A leucine lies on one strand of our target, its greasy side chain offered to a binder amid a spread of charged residues. The target is the Ig-like V-type domain of human hyaluronan and proteoglycan link protein 2, and the binder is a nanobody.

The target reads: PHYLLPPIHEVIHSHRGATATLPCVLGTTPPSYKVRWSKVEPGELRETLILITNGLHARGYGPLGGRARMRRGHRLDASLVIAGVRLEDEGRYRCELINGIEDESVALTLS

The starting nanobody reads: QVQLVESGGGLVQPGRSLRLSCAASGYRVSGGRTAWYRQAPGKQRELVASIYTDGDTFYADSVKGRFTISRDNGKNTVYLQMNSLKPEDTAVYYCNVRSYDYWGQGTQVTVSS

The predicted pose of the binder on its target:
């Protein structure tokens, strides 16, 4: 993994109604990329797509997609912002970067 | 427990085709990212293709236009259609599920005249 920086904290603490930021930061810009955010469902047997971006545009998906956005429309900052946090949002999240040779990912917990 | 079983490998001449299958049990292939990797003797394992929950796909440059990854949710199976095979495609091909780091045992593909 050459692009994604490891997050400083892998557990992000929040409370109902707050805005939570899940960091996913690149150290340098790949020539072409796609970032996918997903939630790992309880039991860790499936993942639900939240948001996709190609660095220019972002598209939200599913029930969480309407409350989620990119922190900045910025090439090095693919962090996910969840507005109005609910109890059901608790859990594990994955940021995946696809760069043409190997895809990279980081995983975080929202508590 | 999750099992991934690859099949469909074999010895073929250059220019021919093979279809690999990754049959899953204990895991729904529609529920996460599934990928094919390959490893040739003396080389590092490399990503070949991925399919994601929404059906979107990714291919390594070395196989674009020749290989196609697909998924049959009813059969709980992920496929790799490999066309226009070249000697450099010779490797053991592995199926992988990222979320749980499960791997199959691999299937050998040999492309040789």
């Amino acid at each position: 993994p050459h692009y994604l920086l490891p997050p400083i904290h892998e557990v992000i603490h929040s409370h109902r109604g707050a805005t939570a930021t899940l960091p996913c930061v690149l150290g340098t810009t790949p020539p072409s990329y796609k970032v996918r955010w997903s939630k790992v469902e309880p039991g860790e047997l499936r993942e639900t797509l939240i948001l996709i971006t190609n660095g220019l545009h972002a598209r939200g998906y599913g029930p969480l997609g309407g409350r989620a956005r990119m922190r900045r429309g910025h090439r090095l900052d693919a962090s996910l912002v969840i507005a109005g946090v609910r109890l059901e949002d608790e859990g594990r999240y994955r940021c995946e970067l696809i760069n043409g040779i190997e895809d990279e990912s980081v995983a975080l917990t929202l508590s | 427990q999750v099992q991934l079983v690859e099949s469909g490998g074999g010895l073929v001449q250059p220019g021919r085709s093979l279809r690999l299958s990754c049959a899953a049990s204990g895991y729904r292939v529609s529920g996460g990212r599934t990928a094919w990797y390959r490893q040739a003797p003396g080389k590092q394992r490399e990503l070949v293709a991925s399919i994601y929950t929404d059906g979107d796909t990714f291919y390594a440059d070395s196989v674009k236009g020749r290989f196609t990854i697909s998924r049959d949710n009813g059969k709980n199976t992920v496929y790799l259609q490999m066309n226009s095979l070249k000697p450099e495609d010779t490797a053991v091909y592995y199926c992988n599920v990222r979320s749980y780091d499960y791997w199959g045992q691999g299937t050998q593909v040999t492309v040789s005249s």

All the structures and binding outcomes we discuss come from computation, and none from measurement. Numbering runs sequentially along each chain, not by an antibody scheme. Mutations are always in the nanobody, and each design is compared with the template, the best design so far.

That leucine is the target's Leu45, and at the start the nanobody's Tyr27 and Tyr100 rest against it. The nanobody's Asp54 and Asp56 face a basic patch, the target's Lys34 and Arg36, while its Arg33 and Arg98 face an acidic one, the target's Glu96 and Asp103.

What happens with Gly32→Ile, in CDR1? The design comes out ahead in the prediction and becomes the template. Glycine made no steady contact, whereas isoleucine packs against the target's Leu45 and Glu47, plausibly covering nonpolar surface that a glycine cannot reach. Its neighbors adjust: Arg33 gains a salt bridge to the target's Glu96, Arg98 trades the target's Asp103 for Glu47, and Tyr100 slips off the leucine.

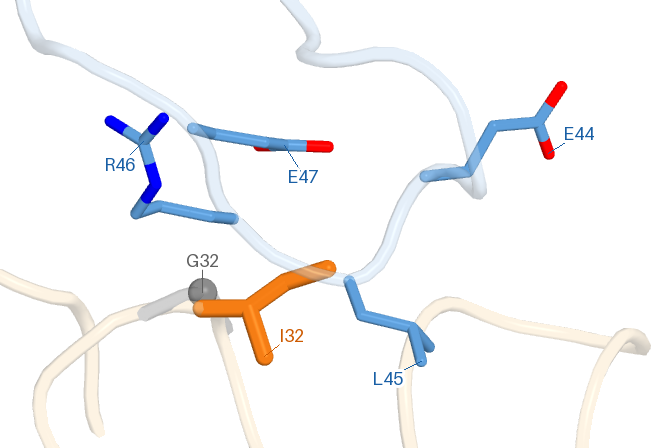
Gly32→Ile beside the target's Leu45, Arg46 and Glu47, with the old side chain gray, the new one orange and the target's residues blue. Here and below, any dashes link polar atoms that lie close in one sampled model; the description keeps to bonds found in a majority of the models.

What about Gly31→Asn, Tyr52→His, Tyr59→Ser and Ser99→Tyr together? The prediction puts this design ahead, and all four carry forward. Asn31 keeps glycine's backbone hydrogen bond to the target's Glu47 and adds packing and a hydrogen bond with Arg46. Where serine had no steady partner, Tyr99 lies across the target's Arg94, Glu96 and Ser105 and hydrogen-bonds to the glutamate. His52 holds only the target's Arg36, giving up tyrosine's contacts with Glu96, Ile98 and Asp103, and position 59 has no steady contact either way. Tyr100 returns to the target's Leu45 and also meets Pro42. The added contacts may outweigh the losses, but no mutation can be credited alone.

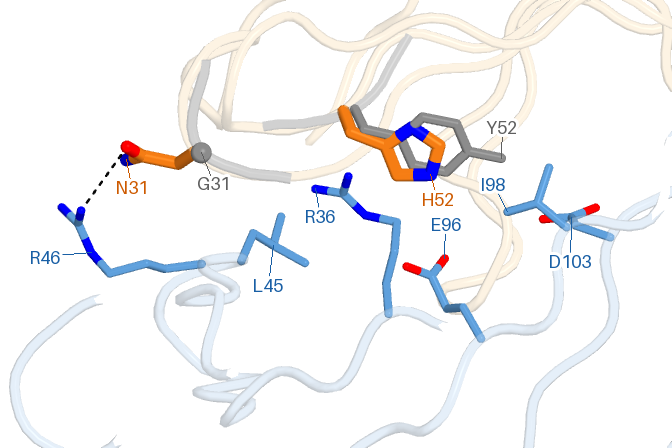
Tyr52→His and Gly31→Asn, with the target's Arg36, Arg46, Glu96, Ile98 and Asp103.

How do Tyr27→Asn in CDR1 and Tyr102→Ser in CDR3 fare? They come out far behind in the prediction. Both tyrosines packed on the target's Leu45, and with small polar residues in their place the nanobody finds no reliable position. The leucine probably needs broader cover.

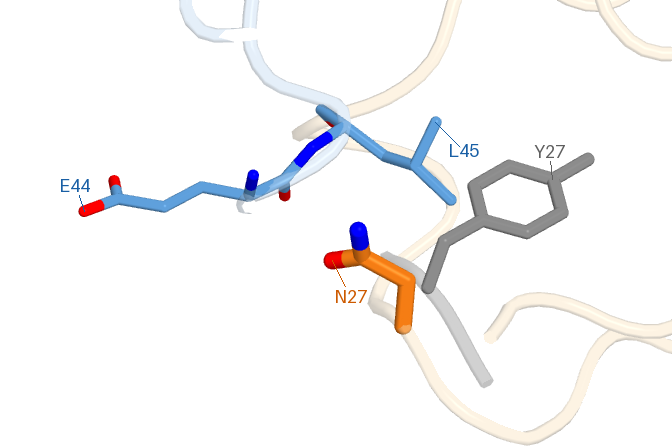
Tyr27→Asn near the target's Glu44 and Leu45, with the variant laid onto the earlier design's pose.

Suppose we make Arg33→Ile and Tyr100→Pro? This design falls far behind, with no dependable predicted complex. Isoleucine cannot form Arg33's salt bridges to the target's Glu96 and Asp103. Proline restricts the CDR3 backbone and removes the ring that lay on the target's Pro42 and Leu45. Either change could be responsible.

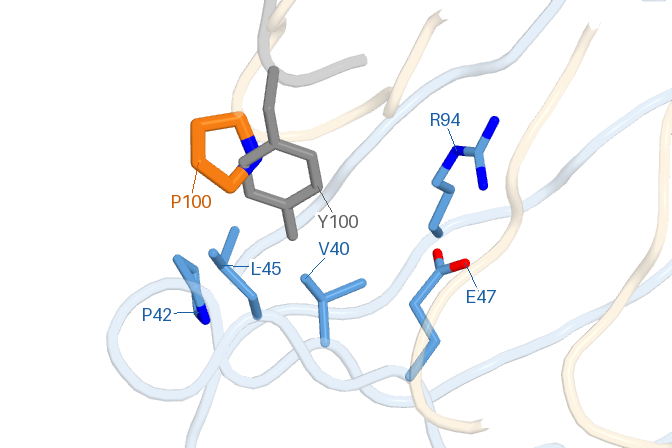
Tyr100→Pro, with the target's Val40, Pro42 and Leu45.

What does Ile32→Gly do on its own? In the prediction it lands far behind. The side chain that packed on the target's Leu45 and Glu47 is gone, and no trustworthy pose remains. Position 32 has now been tested alone in both directions, and both comparisons favor isoleucine.

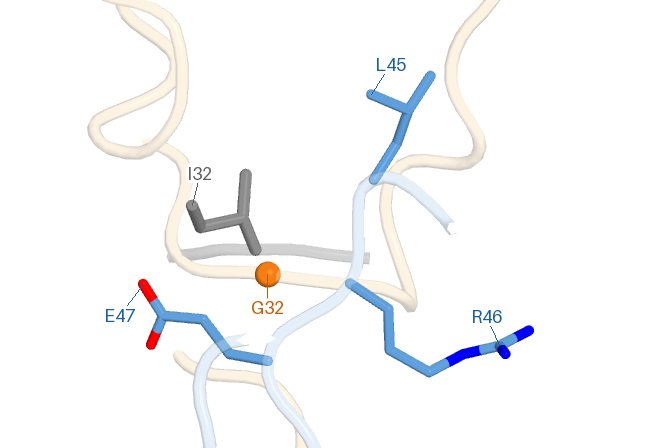
Ile32→Gly beside the target's Leu45, Arg46 and Glu47.

Where do Tyr27→Gln, Asn31→Gly, Arg33→Lys and Thr53→Leu take us? Far behind the template, to a design the model cannot place with confidence. It gives up a ring on the target's Leu45 and an amide on Arg46, and enlarges a residue that only grazed the target's Arg36 and Glu47. Lysine keeps Arg33's charge but lacks the broad, forked tip suited to bridging the target's Glu96 and Asp103. We cannot separate these effects.

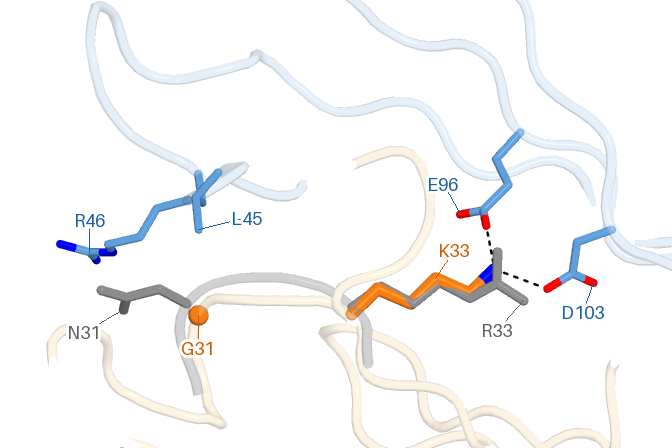
Arg33→Lys and Asn31→Gly, with the target's Leu45, Arg46, Glu96 and Asp103.

And Gly26→Glu, Tyr27→Ile, Asp54→Ser and Tyr99→Leu? The prediction leaves this combination far behind, its docking unresolved. Gly26 only brushed the target's Leu45, but Tyr27 packed on it, Asp54 paired with the target's Arg36, and Tyr99 hydrogen-bonded to the target's Glu96. Isoleucine and leucine are still hydrophobic, yet neither has a flat ring or a hydroxyl, and serine has no charge.

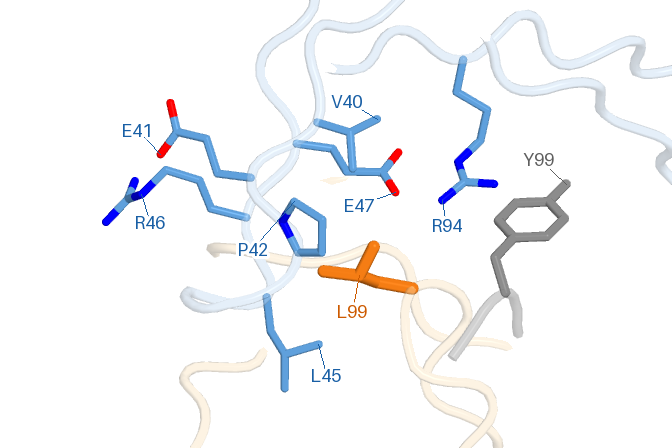
Tyr99→Leu with the target's Val40, Glu47 and Arg94, the variant laid onto the earlier design's pose.

What comes of Asn31→Trp with Thr53→Pro? The pair comes out ahead in the prediction and gives us a new template. Trp31 loses the side-chain hydrogen bond to the target's Arg46 but still packs on it and keeps the backbone bond to Glu47. Pro53 just grazes that glutamate. Proline might steady CDR2, and an indole can stack well on arginine, but the contacts do not explain the gain.

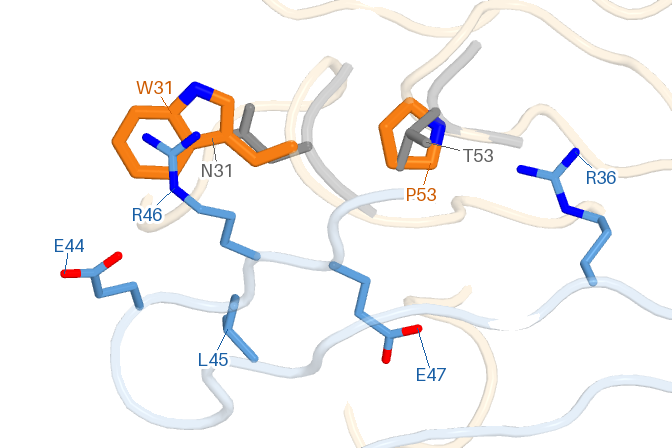
Asn31→Trp and Thr53→Pro, with the target's Arg36, Arg46 and Glu47.

How does the model treat Asp54→Ser, Asp56→Gly, Tyr99→Lys and Tyr102→Asp? This design comes out far behind and has no settled pose. Both acids facing the target's Lys34 and Arg36 disappear. Lys99 puts a positive charge where a ring lay on the target's Arg94, and Asp102 puts a negative one where a ring lay on Leu45. Each is a plausible mismatch.

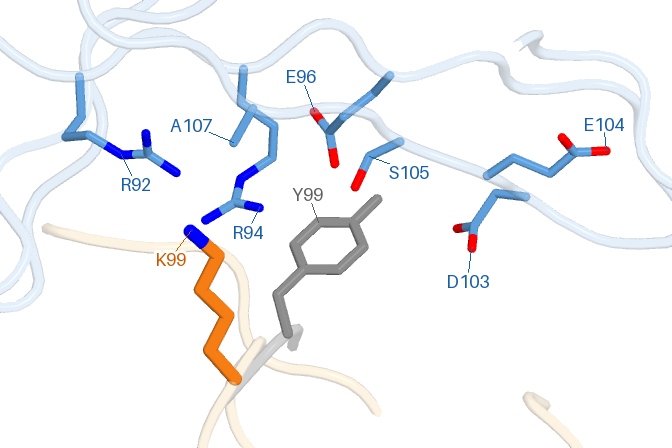
Tyr99→Lys among the target's Arg94, Glu96 and Ser105, with the variant laid onto the earlier design's pose.

What if we try Trp31→Asp and Tyr99→Ser? The design is behind in the prediction, so the template stays. Asp31 preserves the packing on the target's Arg46 and the backbone bond to Glu47. Ser99, however, keeps none of tyrosine's contacts with the target's Arg94, Glu96 and Ser105, which makes it the likelier cause. Arg98 also moves from the target's Asp103 to Glu47.

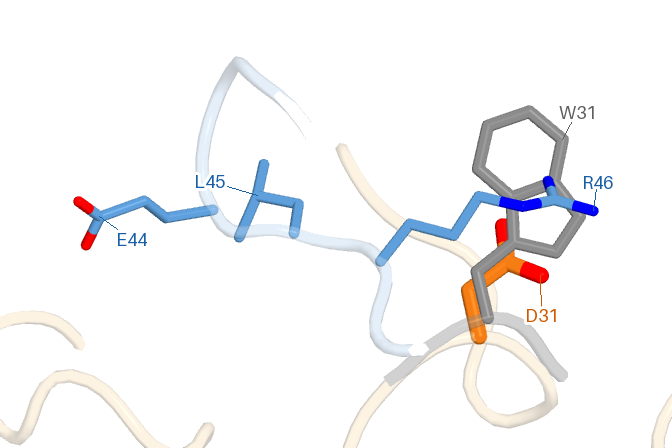
Trp31→Asp beside the target's Glu44, Leu45 and Arg46.

Where do Trp31→Asn, Phe58→Asn and Arg98→Gly end up? Ahead in the prediction, and this design takes over as template. Asn31 recovers its hydrogen bond to the target's Arg46. Asn58 lets go of the target's Gly100, keeps touching Ile98 and adds a hydrogen bond to Lys34. Gly98 surrenders a salt bridge to the target's Asp103, while Tyr99 now packs on that aspartate and Ile32 extends to the target's Arg46. Removing the arginine may let its neighbors settle closer, though no design tests that alone.

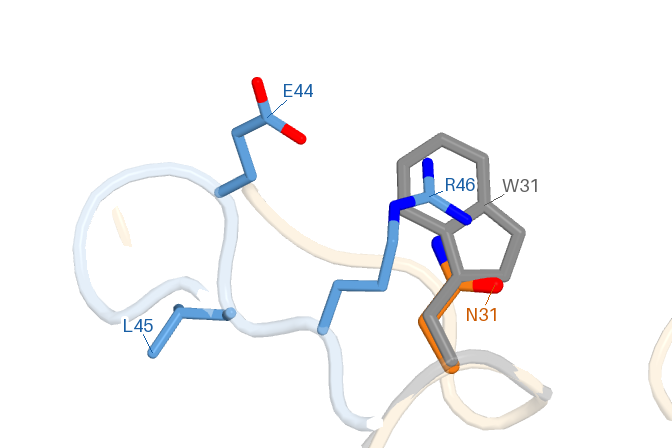
Trp31→Asn beside the target's Glu44, Leu45 and Arg46.

What should we expect from Tyr27→Met, Asn31→Ile and Gly98→Asp? The prediction drops them far behind, without a convincing arrangement of the two proteins. A flexible chain replaces the ring on the target's Leu45, and isoleucine has no side-chain hydrogen bond for Arg46. Glycine only skimmed the target's Arg94; an aspartate might pair with it, but might also be repelled by nearby target acids.

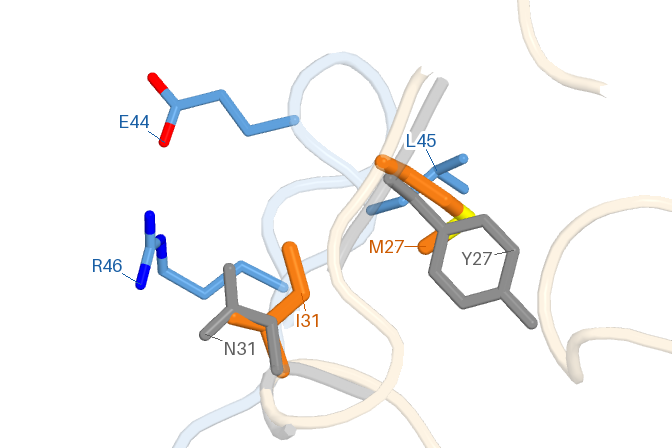
Asn31→Ile and Tyr27→Met near the target's Leu45 and Arg46, with the variant laid onto the earlier design's pose.

How about Ile32→Thr, Tyr99→Leu, Tyr100→Pro and Tyr102→Phe? Together they come out far behind in the prediction. Thr32 adds hydrogen bonds to the target's Glu47 and the backbone of Leu45, but no longer packs on Arg46. Leu99 touches the target's Arg94 and Ala107 while abandoning Glu96, Asp103 and Ser105. Pro100 loses the target's Pro42, Phe102 loses Leu45, and Arg33 comes close to the like-charged target Arg94. The new hydrogen bonds apparently cannot make up for all this.

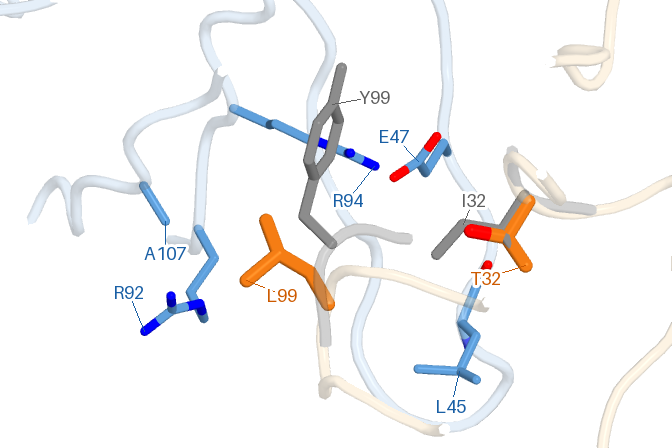
Tyr99→Leu and Ile32→Thr with the target's Leu45, Glu47, Arg94 and Ala107, the old binder laid onto the new pose.

What follows from Arg33→Ser, His52→Phe, Asp56→Phe and Gly98→Tyr? A design far behind the template, for which no firm pose is predicted. Arg33 and Asp56 made salt bridges to the target's acidic and basic patches, and His52 had come to hydrogen-bond with the target's Arg36 and Glu96. Their replacements are uncharged, and phenylalanine's ring cannot form such hydrogen bonds. Tyr98 adds bulk near the target's Arg94, possibly crowding it.

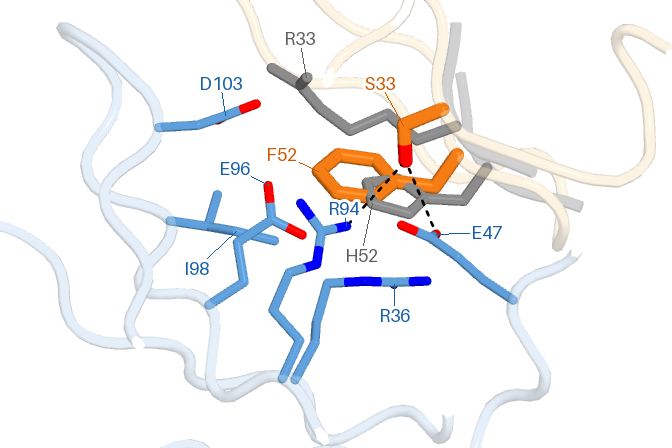
His52→Phe and Arg33→Ser, with the target's Arg36, Glu96 and Asp103.

What is the effect of Asp54→Leu with Tyr100→Asn? In the prediction, the pair trails far behind. Leu54 exchanges a salt bridge to the target's Arg36 for packing on Tyr61, and Asn100 loses the target's Pro42 and Leu45. The disturbance spreads: Asp56 releases the target's Lys34, His52 and Tyr99 stop packing on the target's Glu96, and Tyr99 turns to Glu47. The new contacts seem a poor exchange.

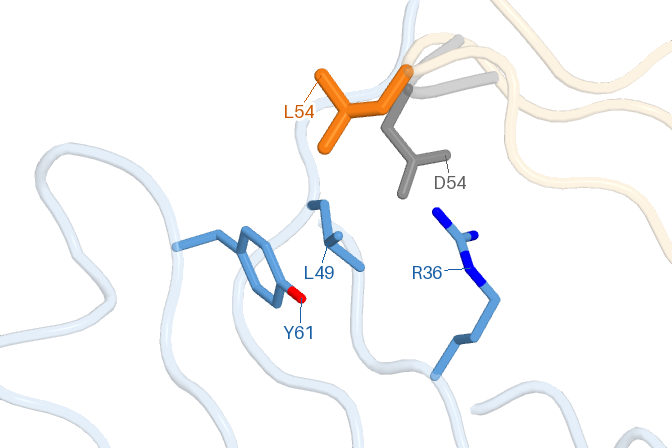
Asp54→Leu, with the target's Arg36, Leu49 and Tyr61.

What does Asp56→Glu change? The design comes out about level in the prediction, and we keep aspartate. Glutamate retains the salt bridges to the target's Lys34 and Arg36 and adds packing on the lysine. These long, flexible partners can presumably accommodate an acid of either length.

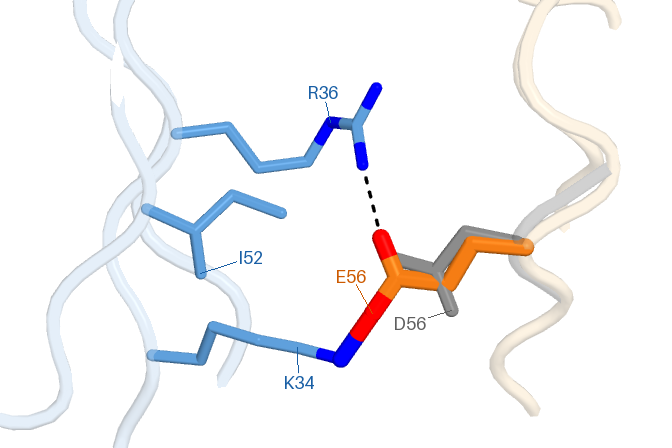
Asp56→Glu with the target's Lys34 and Arg36.

How do Ser50→Arg, Pro53→Ser, Asp56→Gly and Tyr99→Arg compare? They come out far behind, and the predicted placement is unreliable. Ser50 lightly touched the target's Asp103, so arginine might seem a natural partner, though it needs much more room. The design also loses proline's packing on the target's Glu47 and the acid facing Lys34 and Arg36, and swaps the ring on the target's Arg94 for a like charge.

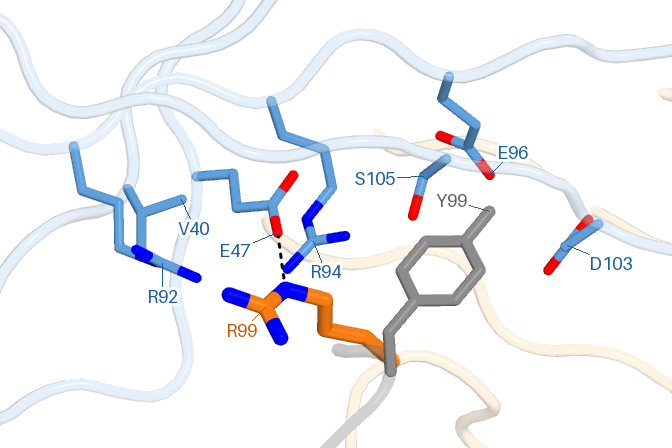
Tyr99→Arg among the target's Arg94, Glu96, Asp103 and Ser105.

The best design overall is the template made by Trp31→Asn, Phe58→Asn and Arg98→Gly. It comes out far ahead of the start in the prediction, with a confidently modelled interface. Its net mutations are Gly31→Asn, Gly32→Ile, Tyr52→His, Thr53→Pro, Phe58→Asn, Tyr59→Ser, Arg98→Gly and Ser99→Tyr.

Its sequence reads: QVQLVESGGGLVQPGRSLRLSCAASGYRVSNIRTAWYRQAPGKQRELVASIHPDGDTNSADSVKGRFTISRDNGKNTVYLQMNSLKPEDTAVYYCNVGYYDYWGQGTQVTVSS

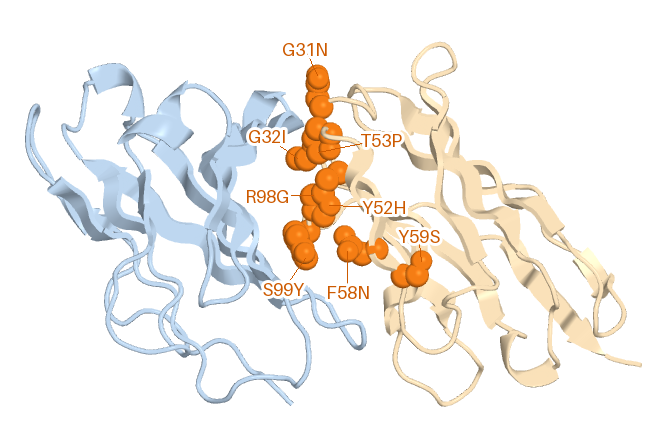
The whole final complex, with the target pale blue, the nanobody pale orange and the side chains that differ from the start as orange spheres.

So what does this target want from a binder? The predictions favor surrounding its Leu45 with nonpolar surface: isoleucine at nanobody position 32, the best-supported choice, and tyrosines at 27, 100 and 102. They favor a backbone hydrogen bond from position 31 to the target's Glu47, with a side chain such as asparagine or tryptophan against Arg46. On the charged surface, they favor Arg33 opposite the target's Glu96 and Asp103, Tyr99 across the target's Arg94 and Glu96, and acids at 54 and 56 opposite its Lys34 and Arg36, with aspartate or glutamate serving at 56. His52 and Asn58 supply hydrogen bonds nearby, and position 98 can do without a side chain.

The predictions argue against glycine at 32, against replacing the contacting tyrosines with small, aliphatic or charged residues, and against removing the charges at 33, 54 and 56. Apart from position 32, those warnings come from mutations made in groups, so they describe a pattern more surely than the cost of any one residue.